Client: The target is a lipocalin-like domain-containing protein from Clostridiaceae, and the sequence shown may be only one domain of it.
Target sequence: MIDREMQKMEGRWFLQYSGCPLWKKGSIDTISFDFELMHKGEDLVLKEQVEYRKNAKMKVKKGFEIPDEKNGTFRWRGVGMNRLFRNTSKVLYNAEGILVMWFEKTVSTPESIDILTRKKHLTAHESGYIFRILETIEDARKFIPNLESVNIL
The binder is a 66-residue minibinder.
Starting binder sequence: NYGLEKYSGEEIIEFIDDLVDDYAVSPDPNLADLADMQRRLREAQKNPDDQDAAIALLLYVARILN

The two are predicted to dock like this:
């Protein structure tokens, strides 16, 4: 079951809305997530690459999403210096090229949701549709007031 | 040391700078911890090629942020 979700996550997603202050900074734009399904030993994991611009300079954050099937969550493990950090996440919705992810609170980040899409540039109608979907997701609803759009160039 | 020796002191300090900046804009930072991290970062920036000091600072910051 988690393996099917991981297959649906594979590929590129653009971050359209976020409740996380780190992504809402005015110096940051054009955030995308790339997931690649792979084996790490006998375990199936998602290799994760987050690309973004910060002050017009391209940045990359690399890691792995490791499934915790018992809890229906992912544990994130960073690469390089990010190996010192951990995070927990969960998929709340994944259909029609719309991915809603939940993130557990850390010391430096609040509990939040991210809204990702396959399509890079949304129309106003598509954005409206996404928010109507969000209102139907029990576990996402309380985070909707915290969402701000991410600038995509 | 988590393989940190392969990074220059300057690379490590730049990474720490990003971590501290992110913490400063978080919803409810511990202000004493933030001030201490900022002070230590300023000191480390005076000698950016001191890899040992940079590694020690990163491990200190990571302990607070985990």
Where does the binder sit?

Consultant: It sits on a surface with two characters. One part is mostly greasy: the target's Met81, Leu84 and Phe85, with Gly80, Asn82 and Arg83 among them. The other is rich in positive charge, from the target's Lys25, Lys54 and Lys59. Pro21, Leu22, Val107, Ser108 and Pro110 of the target complete the site.

The binder covers it with its first loop, helix 1 and helix 3. Its Tyr2, Leu4, Tyr7, Ile12, Phe15, Leu19, Leu58, Leu59 and Ala62 lie against the greasy part. Its Asp18 and Asp22 form salt bridges with Lys54 and Lys25 respectively. At the far end of helix 1, its Tyr23, Ser26 and Pro27 meet Val107, Ser108 and Pro110. Its Asn66 side chain hydrogen-bonds to the backbone of Leu84.

Structures and outcomes alike come from a prediction model, so the effects described here are expected rather than measured and may not hold for real binding.

Client: The starting design is the incumbent, then. The first trial is F15M + L58I, with one mutation on helix 1 and one on helix 3. Does it compromise recognition of the target?

Consultant: Yes, recognition is predicted to be severely compromised. In the incumbent, Phe15 packs against the target's Met81, Asn82 and Phe85, while Leu58 covers Met81 and Leu84. With both changed, the model cannot place the binder reliably, so there are no new contacts to read. Methionine is greasy but has no aromatic ring, which may matter beside Phe85. Isoleucine is as large as leucine but shaped differently. The pair doesn't show which mutation does the harm, and the incumbent stays.

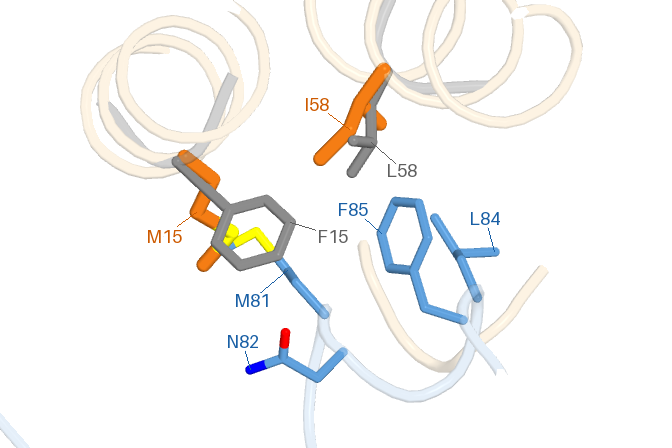
F15M + L58I laid onto the earlier design's pose, with the old side chains gray, the new ones orange and the target's Met81, Asn82, Leu84 and Phe85 blue. The close-ups each come from a single predicted structure, whose polar contacts are dashed; only those that persist from model to model count as bonds in the text.

Client: Next is G9A + E10P, two neighbours near the start of helix 1. Is it an upgrade?

Consultant: Yes, a predicted upgrade, and a clear one. Neither Gly9 nor Glu10 has a steady contact with the target, and neither do Ala9 and Pro10, so the interface contacts don't explain the gain. One inference is that the helix itself benefits: alanine generally suits a helix better than glycine, and proline is well tolerated in a helix's first turn. The two arrive together, so neither earns the credit alone. Both are carried forward, and this design is the new incumbent.

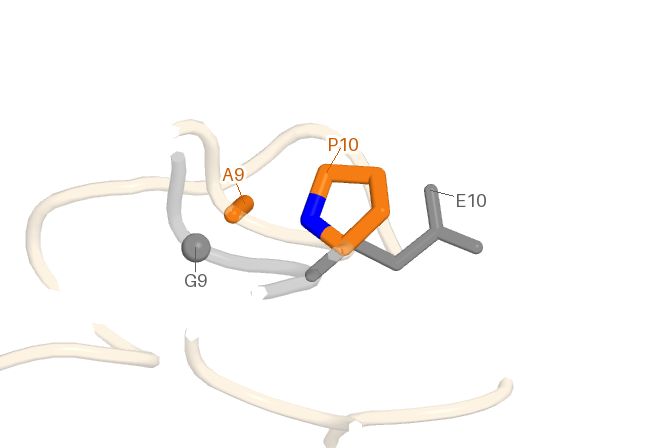
G9A + E10P near the start of helix 1, with no target residue close enough to be drawn.

Client: On that background comes F15L + P27S, the second mutation being in the loop after helix 1. What happens to binding?

Consultant: It likely goes down, and by a lot. Leu15 still packs on the target's Met81 but loses Asn82 and Phe85. Pro27 rests on the target's Pro21 and Pro110, whereas Ser27 keeps only a slight touch on Pro110. Both changes shrink a greasy surface, which probably contributes, though their shares can't be separated here. The incumbent keeps Phe15 and Pro27.

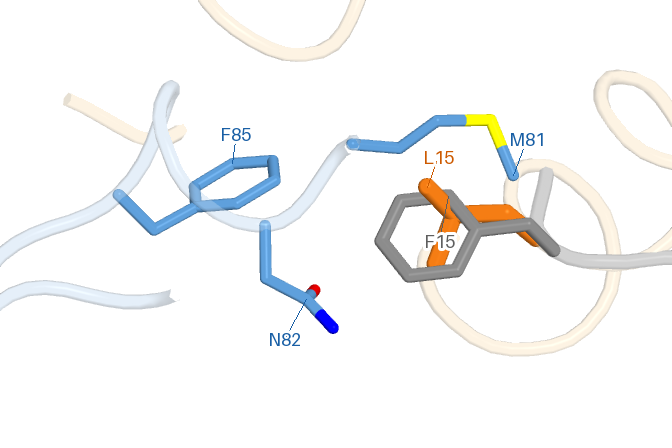
F15L beside the target's Met81, Asn82 and Phe85.

Client: L58A + L65H puts two mutations on helix 3. Does that compromise recognition of the target?

Consultant: Yes, recognition is predicted to be badly compromised. Leu58 lies on the target's Met81 and Leu84, while Leu65 makes only marginal contact with Phe85 and Val107. The variant has no dependable pose, so its own contacts are unknown. Alanine is much smaller than leucine and would be expected to cover less of Met81 and Leu84, and histidine is more polar than the leucine it replaces. Which matters more is open. The incumbent is unchanged.

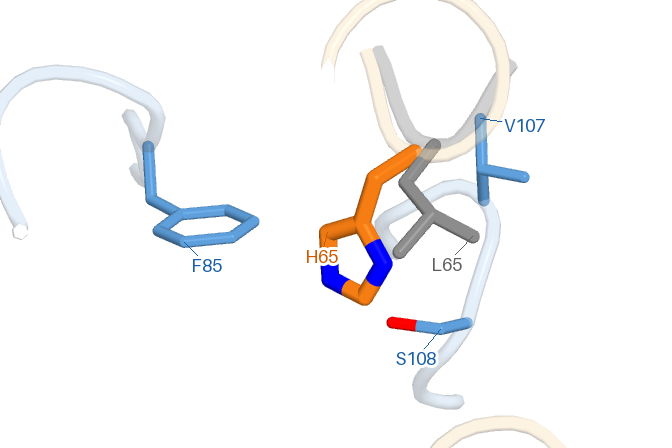
L65H near the target's Phe85, Val107 and Ser108.

Client: S26T + A44V pairs the loop after helix 1 with helix 2. Is it an upgrade?

Consultant: No, more of a sidegrade, by prediction. Ser26 packs on the target's Ser108, and Thr26 does the same. Position 44 has no steady target contact with either alanine or valine. Threonine is only slightly larger than serine, so the loop probably absorbs the difference. With no gain to justify a switch, the incumbent stays.

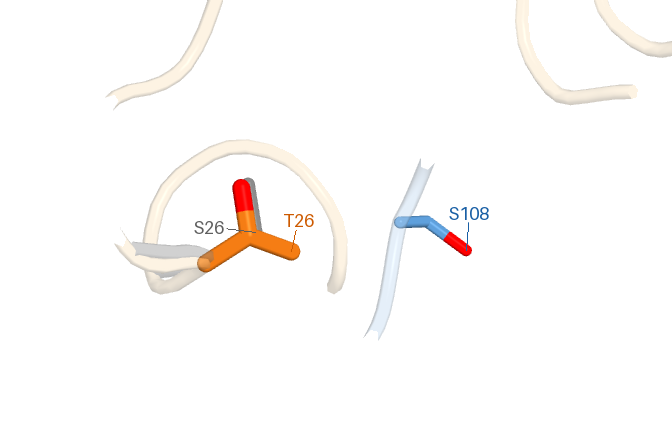
S26T beside the target's Ser108.

Client: What happens to binding in the E11S + I64V variant, changed on helices 1 and 3?

Consultant: It likely goes down sharply. The direct contacts hardly move: position 11 grazes the target's Met81 before and after, and position 64 does the same with Val107. The visible loss is elsewhere, where the binder's Asp21 gives up its salt bridge with the target's Lys25. Losing an opposite-charge pair is unfavorable in principle, but it seems a thin explanation for so large a drop. Neither mutation can be singled out, and neither is kept.

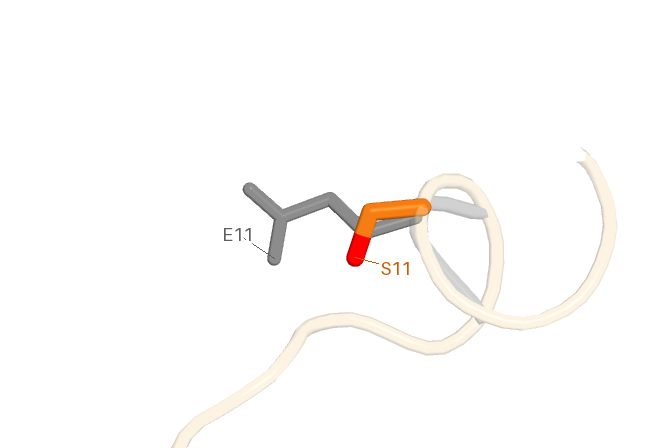
E11S, with the old binder laid onto the new pose and no target residue close enough to be drawn.

Client: E11M + A62K also touches helices 1 and 3. Does it compromise recognition of the target?

Consultant: Yes, the model expects recognition to be heavily compromised. Met11 only grazes the target's Met81, as Glu11 does. Lys62 still lies against Leu84 and Phe85, where Ala62 sits in the incumbent, but the hydrogen bond from the binder's Asn66 side chain to the backbone of Leu84 disappears. A long, charged lysine is probably a poor match for that greasy pair. E11M comes along with it, so this remains a suspicion. The incumbent keeps Glu11 and Ala62.

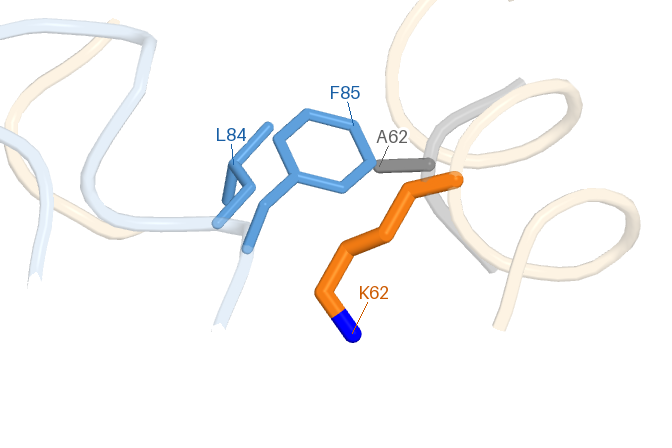
A62K beside the target's Leu84 and Phe85.

Client: V25I is a single mutation at the end of helix 1. Is it an upgrade?

Consultant: No, a predicted sidegrade. The binder's Val25 packs on the target's Lys25, and Ile25 does too. Isoleucine is just one carbon larger and equally greasy, so a similar result is unsurprising. Valine stays in the incumbent.

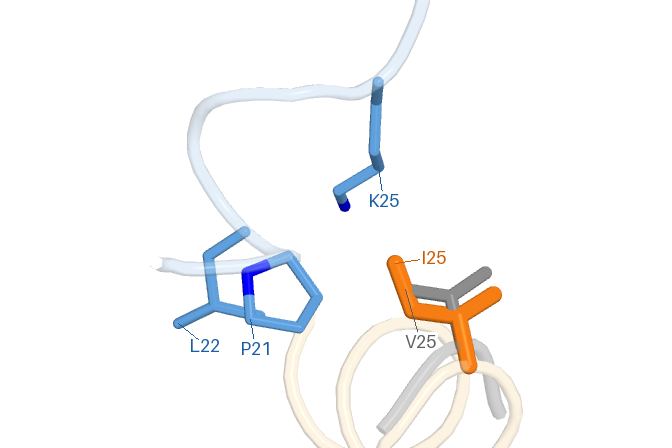
V25I near the target's Pro21, Leu22 and Lys25.

Client: What happens to binding in the I16T variant, another single mutation on helix 1?

Consultant: It likely goes down, a plain loss though not a collapse. Neither Ile16 nor Thr16 has a steady target contact, so the interface doesn't explain it. Perhaps Ile16 helps hold the binder's own helices together, where a smaller, more polar threonine would serve less well. That is an inference, not something the contacts show. Ile16 stays.

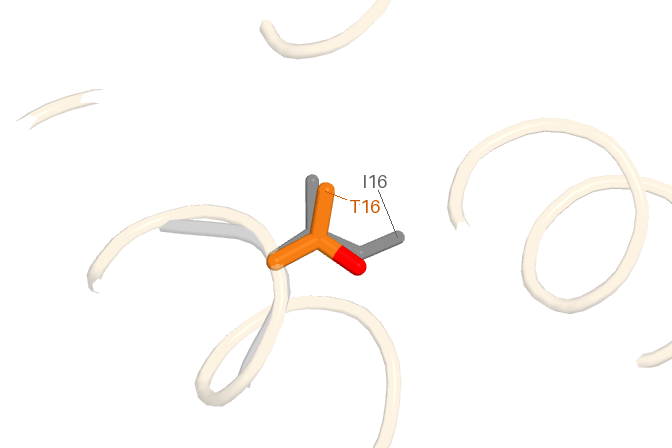
I16T on helix 1, with no target residue close enough to be drawn.

Client: Y2F + E14W changes the first loop and helix 1. Does it compromise recognition of the target?

Consultant: Yes, recognition is predicted to be strongly compromised. In the incumbent, Tyr2 packs on the target's Leu84 and Glu14 forms a salt bridge with Lys59. The variant can't be placed with any assurance. Y2F removes only a hydroxyl, whereas E14W swaps a negative charge for a bulky neutral ring that can't pair with Lys59. The second looks the likelier culprit, but the trial doesn't isolate it. The incumbent keeps both original residues.

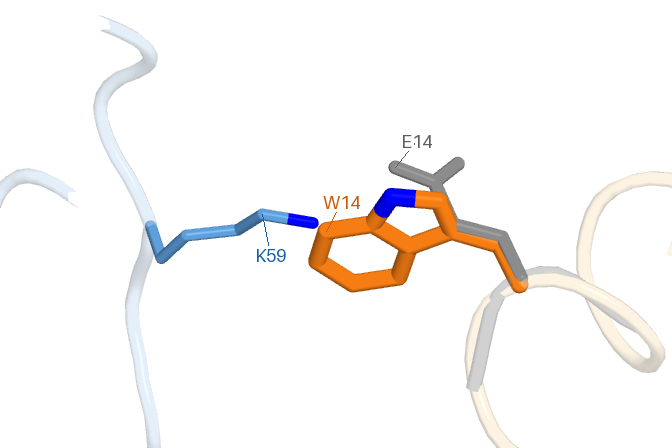
E14W laid onto the earlier design's pose, beside the target's Lys59.

Client: K6E + A9G mutates the first loop and returns position 9 to glycine. Is it an upgrade?

Consultant: No, more of a sidegrade in the predictions. Lys6 has no steady target contact, while Glu6 gains a salt bridge with the target's Arg83, as its negative charge allows. Position 9 stays clear of the target either way. The new charge pair brings no overall gain. It may be worth little, or the return to glycine may offset it. Lys6 and Ala9 remain in the incumbent.

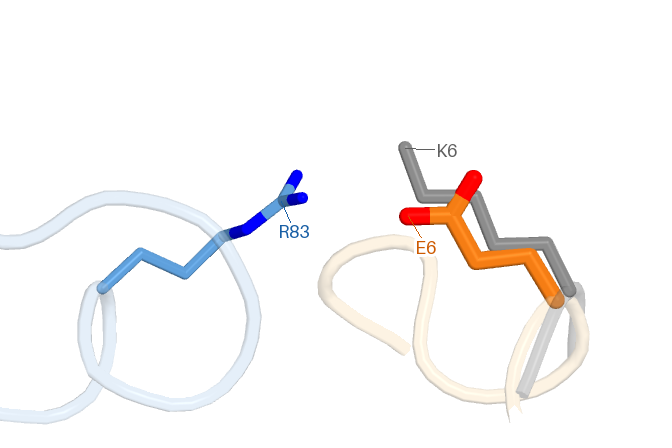
K6E near the target's Arg83.

Client: What happens to binding in the F15N + D21W variant, with both mutations on helix 1?

Consultant: It likely goes down a long way. Phe15 covers the target's Met81, Asn82 and Phe85, and Asp21 makes salt bridges with Lys25 and Lys54. The model finds no trustworthy pose for the variant. Asparagine is smaller and polar where the incumbent has a greasy ring, and tryptophan carries no charge to offer the lysines. Either could plausibly hurt, and the trial can't divide the blame. The incumbent holds.

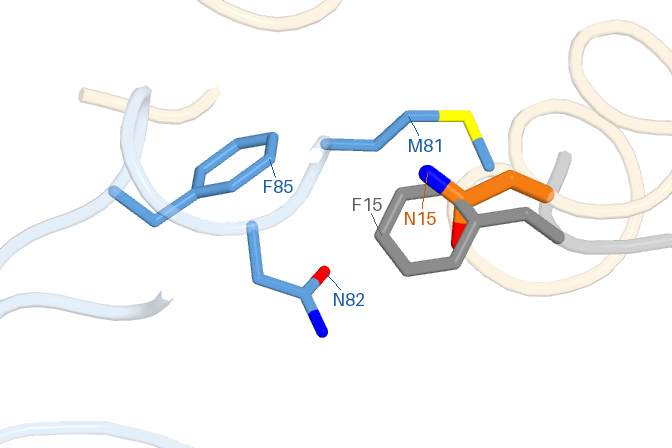
F15N beside the target's Met81, Asn82 and Phe85.

Client: Y7E stands alone, in the first loop. Does it compromise recognition of the target?

Consultant: Yes, recognition is predicted to be compromised, clearly but not drastically. Tyr7 packs on the target's Gly80 and Met81, while Glu7 keeps only Met81. Glutamate replaces a broad aromatic ring with a smaller charged group, likely a weaker partner for greasy Met81. As a single mutation, the loss belongs to Y7E itself. Tyr7 stays.

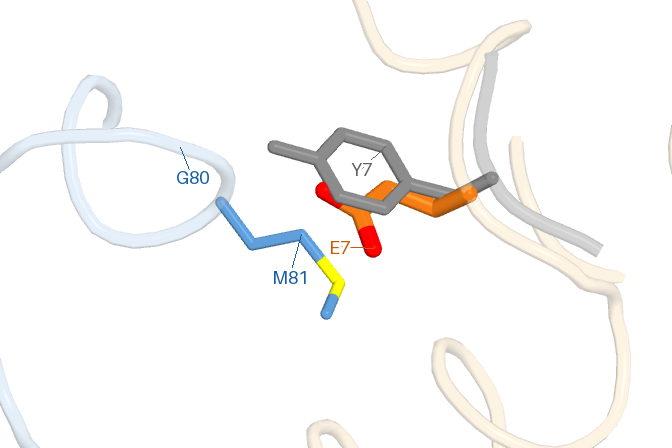
Y7E beside the target's Gly80 and Met81.

Client: Y23M + L59D pairs helix 1 with helix 3. Is it an upgrade?

Consultant: No, a steep downgrade, by prediction. Tyr23 packs on the target's Ser108 and Leu59 on its Leu84. With both replaced, the binding pose becomes too uncertain to interpret. Aspartate puts a charge where a greasy side chain meets greasy Leu84, an expected mismatch. Methionine also removes Tyr23's ring, so the cause isn't settled. Neither mutation is adopted.

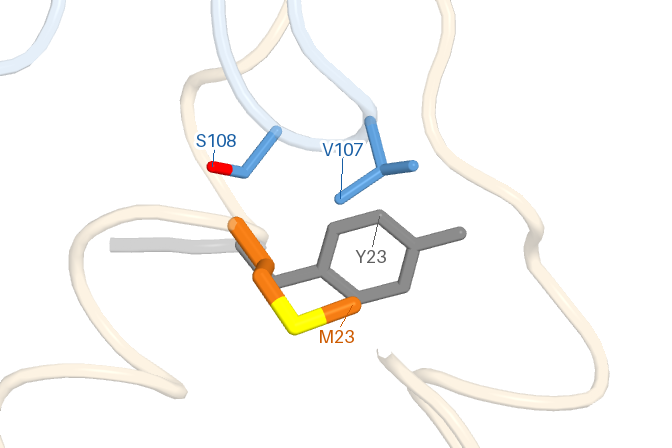
Y23M near the target's Val107 and Ser108.

Client: What happens to binding with Y7F + L65F, in the first loop and on helix 3?

Consultant: It likely goes down, by a plain margin. Phe7 keeps Tyr7's contacts with the target's Gly80 and Met81. Phe65 packs firmly on Phe85 and Ser108, where Leu65 only grazes Phe85 and Val107. Yet the binder's Tyr23 loses its contact with Ser108. The larger ring at 65 may crowd that area, so a contact gained in one place can cost one in another. The role of Y7F is unresolved, and the incumbent stays.

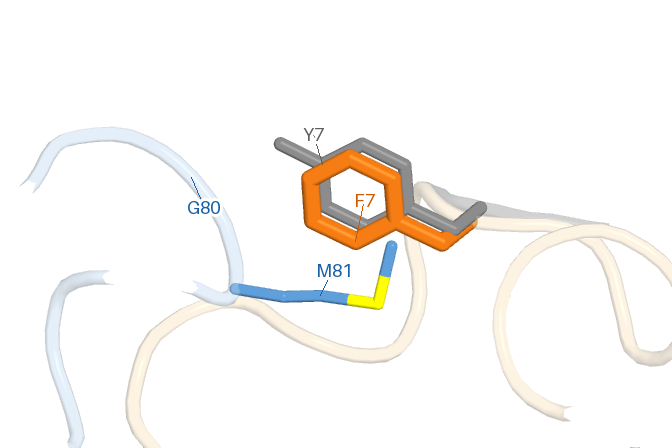
Y7F beside the target's Gly80 and Met81.

Client: F15L returns, now with D22W, also on helix 1. Does the pair compromise recognition of the target?

Consultant: Yes, the prediction is a severe compromise. Asp22 packs on the target's Leu22 and forms a salt bridge with Lys25, while Phe15 covers Met81, Asn82 and Phe85. The variant settles into no reliable pose. Tryptophan is far bulkier than aspartate and has no negative charge for Lys25, and leucine lacks phenylalanine's ring. Both are reasonable suspects. The incumbent retains Phe15 and Asp22.

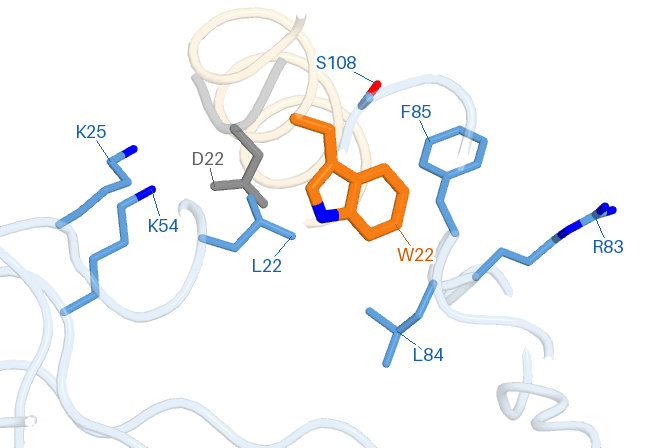
D22W with the target's Leu22, Lys25, Lys54, Arg83, Leu84, Phe85 and Ser108.

Client: Y7E also returns, joined by I64N on helix 3. Is it an upgrade?

Consultant: No, a large predicted downgrade. Glu7 again keeps the target's Met81 and loses Gly80. Asn64 grazes Val107 just as Ile64 does, but the binder's Asp21 loses its salt bridge with the target's Lys54. Y7E alone costs less than this, so I64N seems to add to the damage. Asparagine is polar where isoleucine is greasy, which may disturb helix 3 more than the target contact. The incumbent is unchanged.

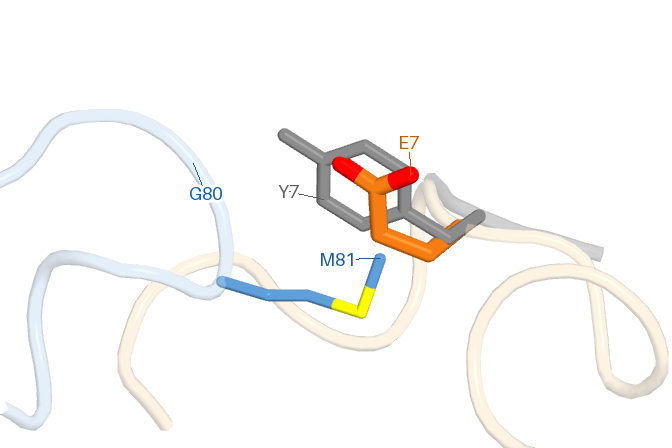
Y7E beside the target's Gly80 and Met81, in the variant that also carries I64N.

Client: What happens to binding in the S26A variant, a single mutation in the loop after helix 1?

Consultant: It likely goes up, clearly. Ala26 still packs on the target's Ser108, and the neighbouring Val25 of the binder gains a contact with the target's Pro21. Alanine is smaller and less polar than serine, which may let this stretch settle more closely. The serine hydroxyl, at least, doesn't appear to be needed. S26A joins G9A + E10P in the new incumbent.

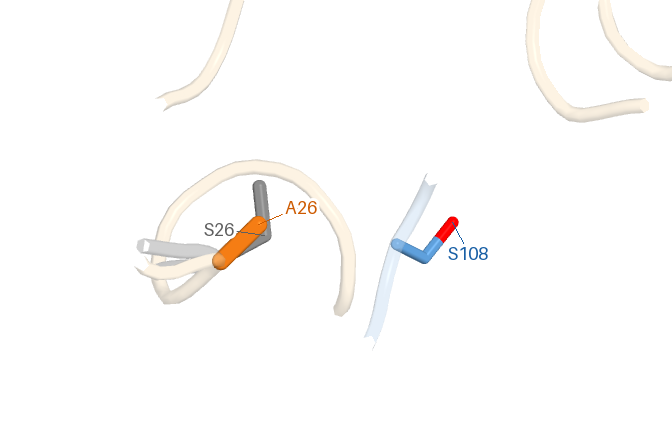
S26A beside the target's Ser108.

Client: On this new background, F15L is tried by itself. Does it compromise recognition of the target?

Consultant: Yes, recognition is predicted to be plainly compromised. Leu15 keeps the target's Met81 but loses Asn82 and Phe85, and the binder's Leu58 also loses its contact with Met81. Leucine is greasy but smaller and not aromatic, so it probably can't fill the space Phe15 fills. Here the loss belongs to F15L alone. It is milder than in the pairs with P27S and D22W, which suggests those partners add harm, although the background differs. Phe15 stays.

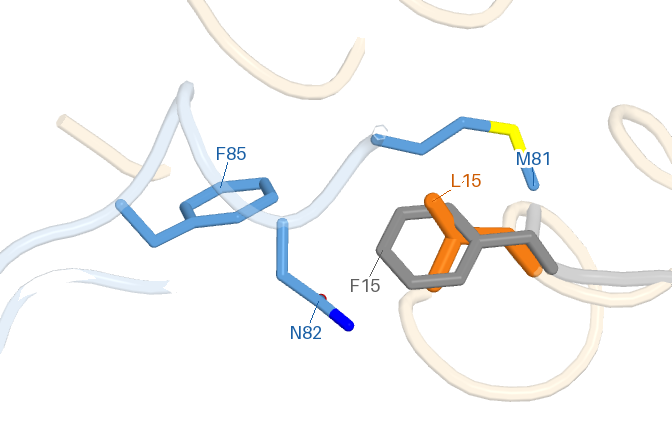
F15L beside the target's Met81, Asn82 and Phe85.

Client: Which design ends up best?

Consultant: The one carrying G9A + E10P + S26A, predicted to be better than the starting design.
Final binder sequence: NYGLEKYSAPEIIEFIDDLVDDYAVAPDPNLADLADMQRRLREAQKNPDDQDAAIALLLYVARILN
It keeps the greasy contacts around the target's Met81, Leu84 and Phe85, and the acidic residues facing the lysines.

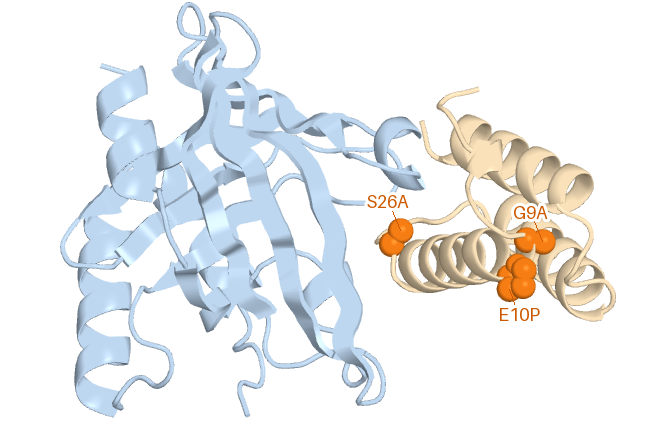
The whole final complex, with the target pale blue, the binder pale orange and the side chains that differ from the start as orange spheres.

Client: So what does this target want from a binder?

Consultant: The predictions favor a large aromatic side chain at position 15, against the target's Met81, Asn82 and Phe85. Leucine alone there costs binding, and methionine and asparagine fare badly in pairs. Position 7 also favors an aromatic over a charge. Tyrosine outperforms glutamate on its own, while phenylalanine keeps the contacts but is tested only alongside L65F.

On helix 3, the safer choice is to keep leucine at 58 and 59 and small alanine at 62, facing Leu84 and its neighbours. Every change there comes in a pair with a large predicted loss, so the advice is cautious. The same goes for the acidic residues at 14, 21 and 22, which face the target's Lys59, Lys54 and Lys25: replacing any of them with tryptophan coincides with a collapse, but never in isolation.

The loop after helix 1 favors a small residue at 26, where alanine beats serine and threonine brings no evident gain. Position 25 accepts valine or isoleucine, and proline looks preferable to serine at 27, though that swap is tested only with F15L.

Some positions matter without touching the target much. Ile16 is best left greasy, and changes at 11 and 64 appear only in pairs that do badly. Near the start of helix 1, alanine and proline at 9 and 10 help as a pair, though glycine at 9 is tolerated alongside K6E.

What to avoid, then, is polar or charged groups against the greasy patch, neutral bulk in place of the acids that face the lysines, and the assumption that an added contact, such as Glu6 with Arg83 or Phe65 with Phe85, must improve predicted binding.